# A nanobody against an ArsR-family regulator

The surface this nanobody covers is mostly helical: a charged stretch rich in arginine and acidic residues lies beside a hydrophobic patch of leucines and aromatic rings. It belongs to an ArsR-family DNA-binding transcriptional regulator from Actinomycetes. All structures and binding outcomes here are computed, not measured.

Target: MTTYPTDAWAALGDPRRREIVERLADRPQTVAELTGELPISQPAISQHLKVLRDSELVSFRPDGARRVYQLRPDGIAALRADLDRFWSSALANFKQLADAEAASPKEK

Starting nanobody: EVQLVESGGGLVQAGGSLRLSCVASGIKLSLLLAAWYRQPPGNERDWVATIFLGKPYYADSVKGRFTVSRDNAKNTLYLQMNSLEPEDTATYYCWDFTYGIWGQGTLVTVSS

Numbering runs sequentially along each chain, without an antibody scheme. Every replacement is made in the nanobody, and each round is compared with the baseline, the best design so far.

## Round 1: Lys55→Leu

Lys55, in CDR2, forms a salt bridge with target Asp84. Against the baseline, the leucine variant ties on predicted affinity. Leu55 rests against target Arg80 instead, so the new contact may offset the lost charge pair. Lysine stays.

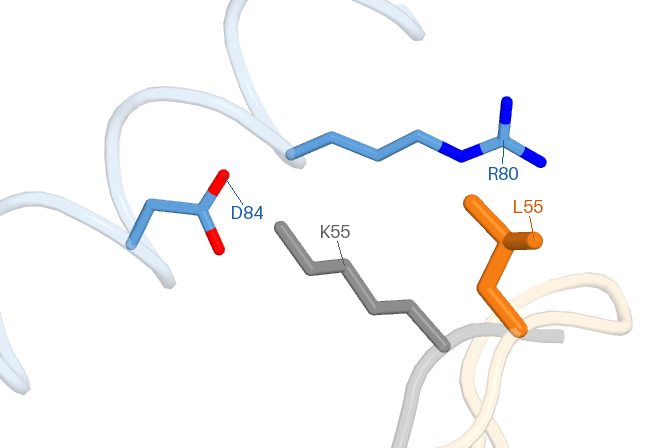
Lys55→Leu near target Arg80 and Asp84, with the old side chain gray, the new one orange and target residues blue. These views use one predicted model apiece and draw its polar contacts as dashes; the discussion ignores those that don't recur across predictions.

## Round 2: Ser30→Thr and Phe97→Tyr

Ser30, in CDR1, hydrogen-bonds to target Glu22, while Phe97, in CDR3, touches target Arg18 and Leu97. Predicted binding by this variant trails that of the baseline. No reliable complex emerges, leaving the added methyl and hydroxyl equally suspect. Neither is kept.

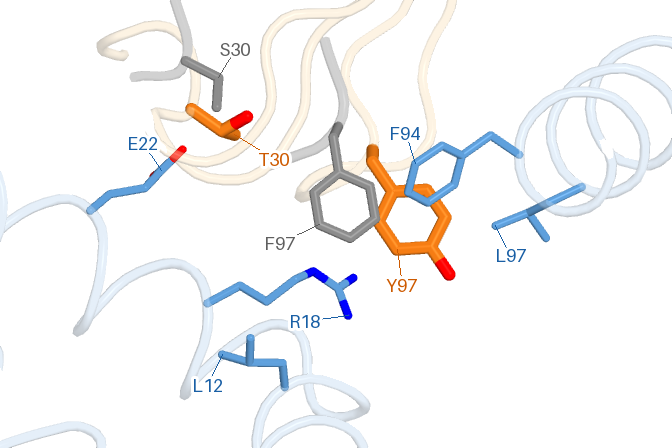
Ser30→Thr and Phe97→Tyr near target Leu12, Arg18, Glu22 and Leu97.

## Round 3: Phe52→Tyr and Gly100→Tyr

Phe52, in CDR2, nestles among target Trp9, Leu79, Arg80 and Leu83; Gly100, in CDR3, grazes target Glu101. Following these replacements, the nanobody is predicted to bind more weakly, and both are dropped. Its placement is uncertain, though a hydroxyl may be unwelcome in the largely nonpolar site around Phe52.

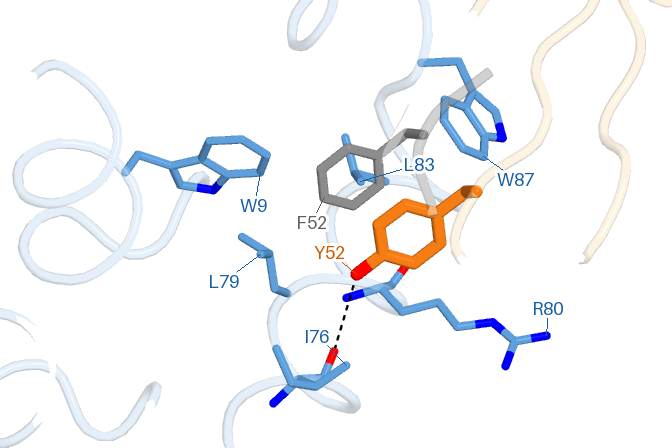
Phe52→Tyr among target Trp9, Leu79, Arg80 and Leu83.

## Round 4: Leu53→Ile

Leu53, in CDR2, touches target Ile76, and a backbone hydrogen bond links it to target Arg80. Our model estimates that isoleucine leaves binding about unchanged. It keeps both interactions and also leans on Arg80, suggesting that these isomers fill the space similarly. The baseline stands.

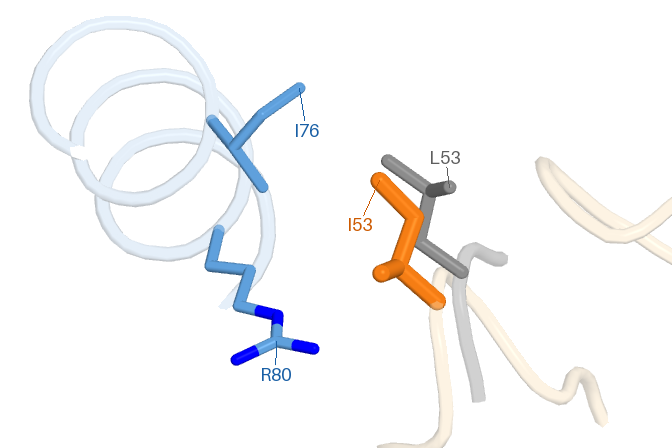
Leu53→Ile beside target Ile76 and Arg80.

## Round 5: Tyr57→Ile, Phe97→Trp and Thr98→Lys

Tyr57 lies against target Leu83, Phe97 against target Arg18 and Leu97, and Thr98 against target Arg18, Glu19 and Glu22. Consider all three replacements together: relative to the baseline, predicted affinity is lowered. The complex is too uncertain to apportion blame, and none is retained.

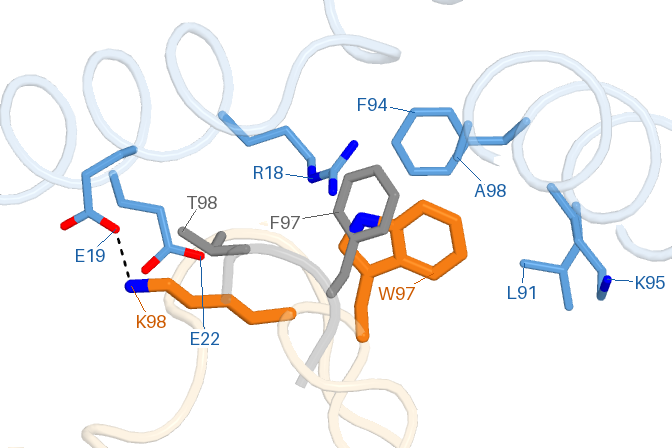
Phe97→Trp and Thr98→Lys near target Arg18, Glu19, Glu22 and Phe94.

## Round 6: Phe97→His

Phe97, beside target Arg18 and Leu97, now changes alone. Against the baseline, the histidine variant loses on predicted affinity and yields no dependable structure. The site may need a nonpolar ring of phenylalanine's size, which would also fit the losses involving tyrosine and tryptophan. Phenylalanine remains.

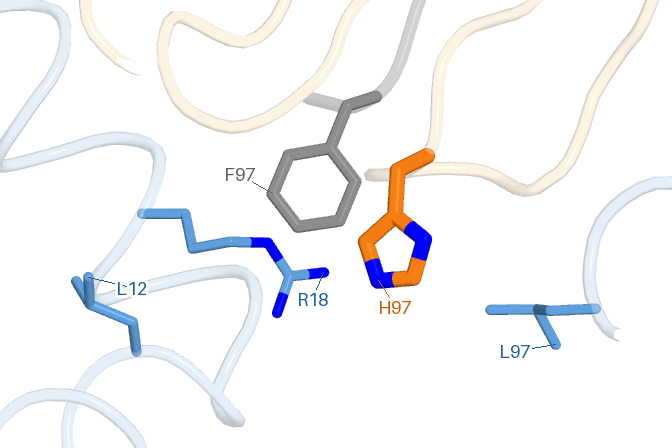
Phe97→His near target Leu12, Arg18 and Leu97.

## Round 7: Tyr99→Leu and Gly100→Asn

Tyr99 contacts target Glu19 and hydrogen-bonds to target Arg23, while Gly100 scarcely reaches the target. Computed binding by this variant falls short of the baseline's, and the pair is discarded. Leucine's side chain cannot hydrogen-bond, which may matter, but no trustworthy complex is available to check.

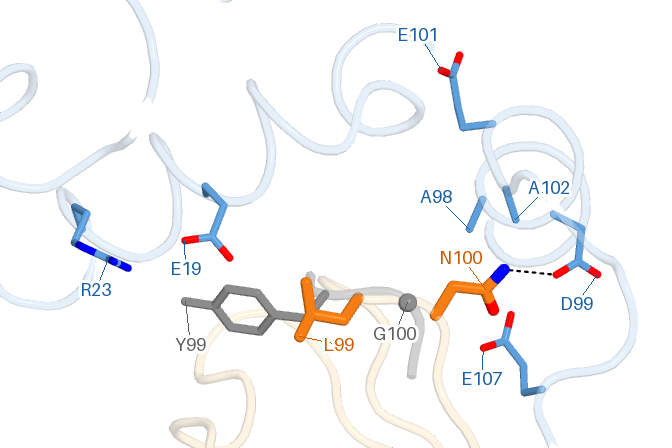
Tyr99→Leu and Gly100→Asn near target Glu19, Arg23 and Glu101.

## Round 8: Leu31→Lys, Leu32→Ile and Leu53→Phe

In CDR1, Leu31 touches target Ala25 and Leu32 touches target Leu12 and Arg18, both making backbone hydrogen bonds with target Glu22. Leu53 rests on target Ile76. Following these replacements, the nanobody is predicted to bind far more strongly, and this becomes the baseline.

The backbone bonds survive, and Lys31 adds a salt bridge with target Asp26. Ile32 trades target Leu12 for Val21 and Glu22, while Phe53 also reaches Val21. Charge pairing and fuller cover of this hydrophobic residue plausibly both help, but the round cannot separate them.

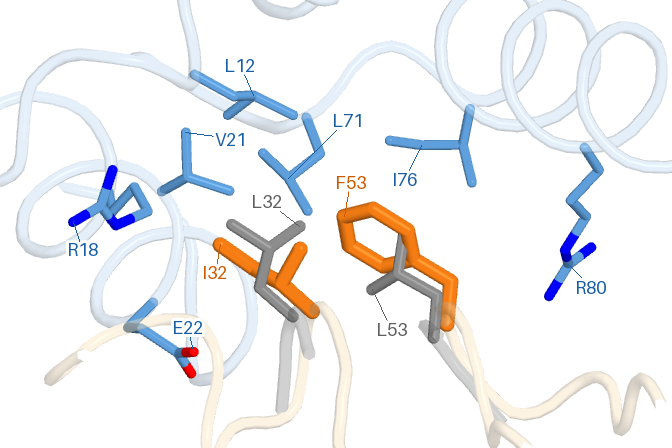
Leu32→Ile and Leu53→Phe near target Arg18, Val21, Glu22 and Ile76.

## Round 9: Lys28→Arg and Gly100→Gln

Lys28, in CDR1, pairs with target Asp26, and Gly100 only skims target Ala98, Glu101 and Ala102. Our model estimates that the replacements boost binding, so both carry forward. Arg28 keeps the salt bridge, although it nears the like charge of target Arg23. Gln100 settles against target Arg18, and nanobody Thr50 now meets target Trp87. The added contact may explain the gain, though neither replacement is tested alone.

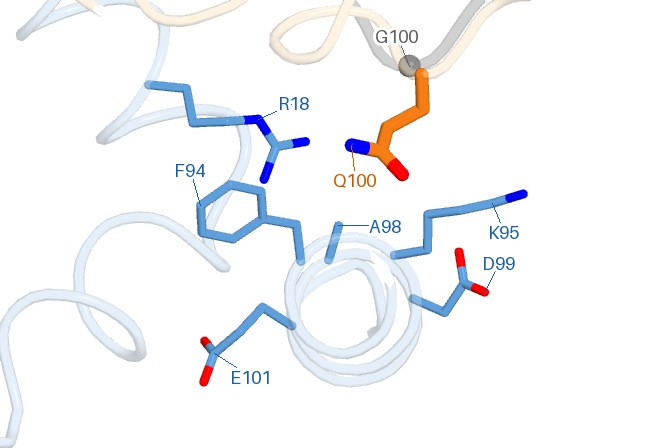
Gly100→Gln near target Arg18, Ala98 and Glu101.

## Round 10: Thr98→His and Gln100→Phe

Thr98 and Gln100 both touch target Arg18, and Thr98 hydrogen-bonds to target Glu22. Consider these two rings in their place: predicted affinity is sharply lowered, and the baseline holds. His98 hydrogen-bonds to target Glu19 instead, and Phe100 spreads onto target Leu97, Ala98 and Glu101. Meanwhile Tyr99 loses its hold on target Glu19, and Phe53 leaves target Val21. The new contacts seem to come at the expense of more useful ones.

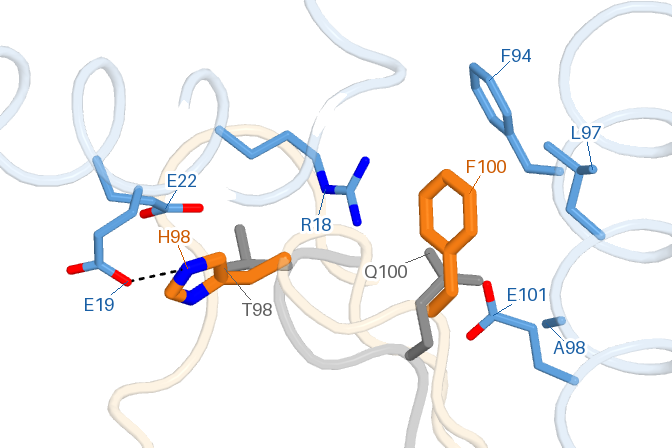
Thr98→His and Gln100→Phe near target Arg18, Glu19, Glu22 and Leu97.

## Round 11: Lys31→Arg and Ile32→Trp

Lys31 pairs with target Asp26, and Ile32 fits against target Arg18, Val21 and Glu22. Against the baseline, this variant loses heavily on predicted affinity and is set aside. It has no credible placement. Since arginine preserves the charge, crowding by tryptophan is the likelier cause, though unproven.

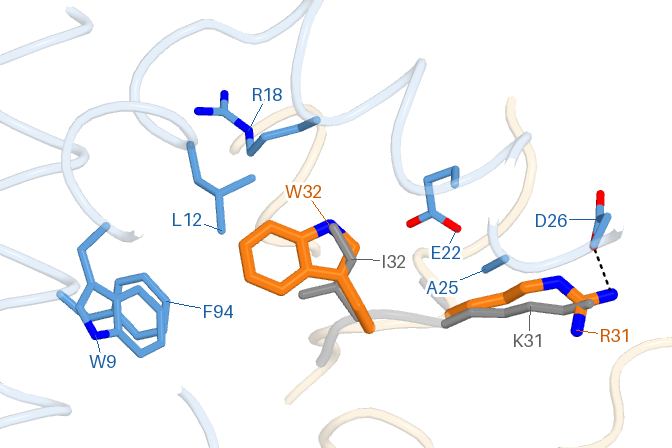
Lys31→Arg and Ile32→Trp near target Arg18, Glu22, Ala25 and Asp26.

## Round 12: Tyr57→Arg and Trp95→Asp

Tyr57 now covers target Leu83, Asp84 and Trp87 and hydrogen-bonds to the backbone of target Arg80; Trp95 has no consistent partner. Predicted binding by this variant trails far behind the baseline's, with no settled structure. Charges may suit the hydrophobic patch poorly, or Trp95 may support the nanobody's own fold. Both aromatics stay.

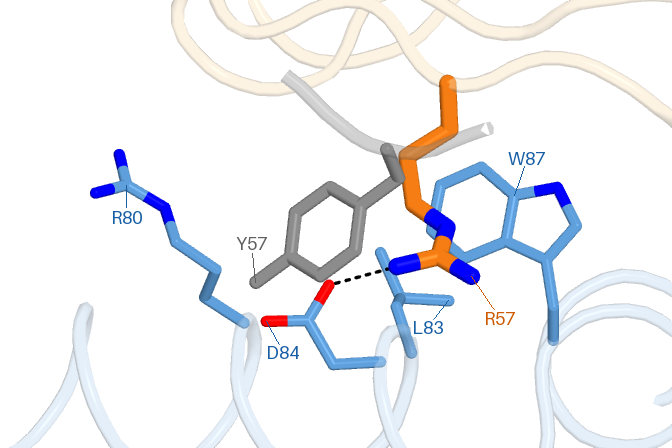
Tyr57→Arg near target Arg80, Leu83, Asp84 and Trp87.

## Round 13: Phe53→Ile

Phe53 spans target Val21 and Ile76. Following its replacement by isoleucine, the nanobody is expected to bind much more weakly. Ile53 retains target Ile76 and the backbone bond with target Arg80 but misses Val21, and nanobody contacts with target Trp87 and Phe94 lapse elsewhere. Isoleucine matched leucine in round 4, so the ring's longer reach probably contributed to the gain in round 8. Phe53 is kept.

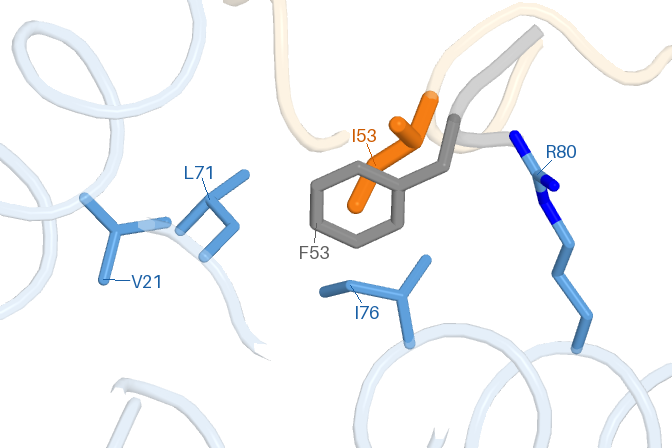
Phe53→Ile near target Val21, Ile76 and Arg80.

## Round 14: Tyr99→His

Tyr99 lies against target Glu19 and hydrogen-bonds to it. Our model estimates that histidine improves binding, making this the new baseline. His99 keeps the hydrogen bond but gives up the packing. A compact polar ring may suit this acidic neighbor, but the contacts alone do not explain the gain.

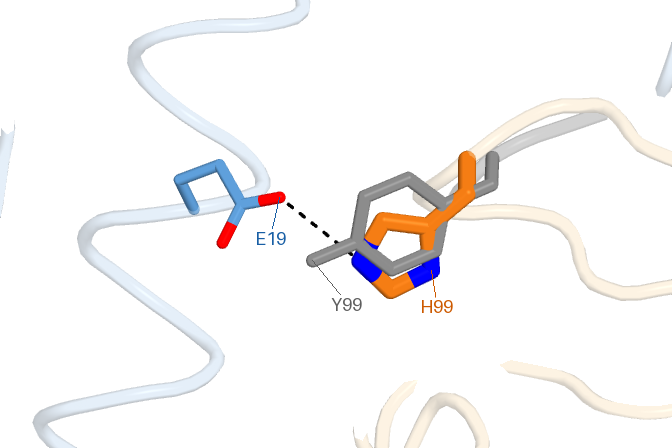
Tyr99→His beside target Glu19.

## Round 15: Leu33→Gln and Phe52→Ile

Leu33 touches target Phe94, and Phe52 sits among target Trp9, Leu79, Arg80 and Leu83. Consider changing both: computed affinity is greatly lowered, so neither change is adopted. The binding geometry is unresolved, but a polar amide and a smaller side chain could each weaken hydrophobic contact.

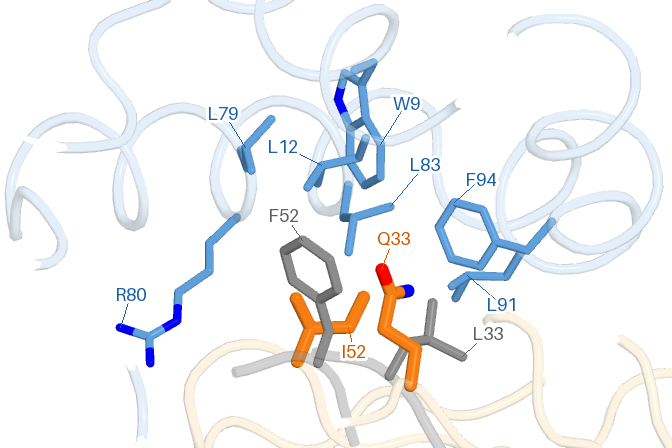
Leu33→Gln and Phe52→Ile laid onto the earlier design's pose, near target Trp9, Leu79, Leu83 and Phe94.

## Round 16: Ile32→Leu and Thr98→Arg

Ile32 and Thr98 both contact target Arg18 and Glu22, with Ile32 also touching target Val21. Against the baseline, this variant loses badly on predicted affinity, forms no convincing complex and is dropped. Leucine was accommodated in the starting design, so suspicion leans toward the long, positive Arg98 beside target Arg18.

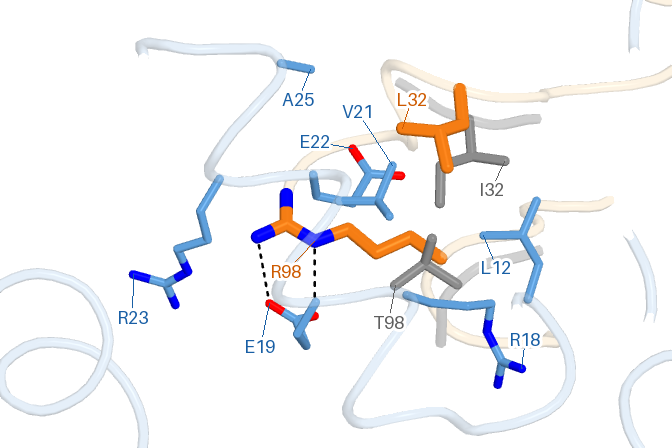
Ile32→Leu and Thr98→Arg near target Arg18, Val21 and Glu22.

## The resulting design

The best design is that of round 14, carrying Lys28→Arg, Leu31→Lys, Leu32→Ile, Leu53→Phe, Tyr99→His and Gly100→Gln. Its interface is modelled with confidence, and its predicted binding far exceeds that of the start.

Final nanobody: EVQLVESGGGLVQAGGSLRLSCVASGIRLSKILAAWYRQPPGNERDWVATIFFGKPYYADSVKGRFTVSRDNAKNTLYLQMNSLEPEDTATYYCWDFTHQIWGQGTLVTVSS

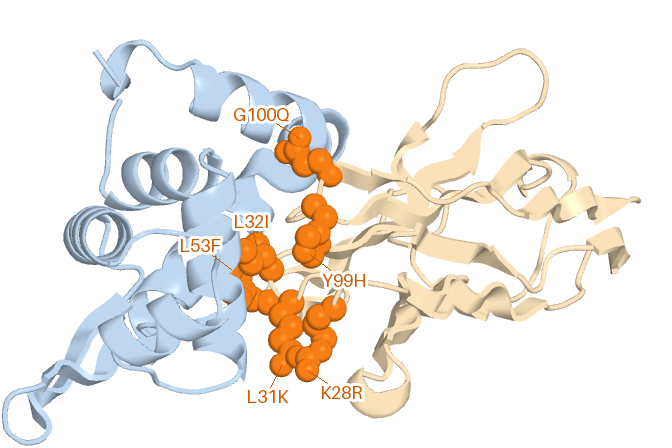
The final complex, with the target pale blue, the nanobody pale orange and side chains that differ from the start as orange spheres.

## What this target asks of a binder

Along the charged stretch, the predictions favor positive side chains at nanobody positions 28 and 31 for target Asp26, small hydroxyl residues at 30 and 98 for target Glu22, and histidine at 99 for target Glu19.

On nonpolar surfaces, they favor phenylalanine at 53, bridging target Val21 and Ile76, and at 97, against target Leu12 and Arg18. These have the clearest evidence from single replacements. The preferred design also sets Ile32 on target Val21, Phe52 by target Trp9 and Leu79, Trp47 and Tyr57 on target Trp87, and Leu33 and Trp95 on target Phe94. Position 55 accepts lysine or leucine.

The predictions argue against a smaller aliphatic residue at 53 or histidine at 97. More tentatively, because these changes came in combinations, they discourage extra bulk at 32 or 98 and added polarity or charge against the hydrophobic patch.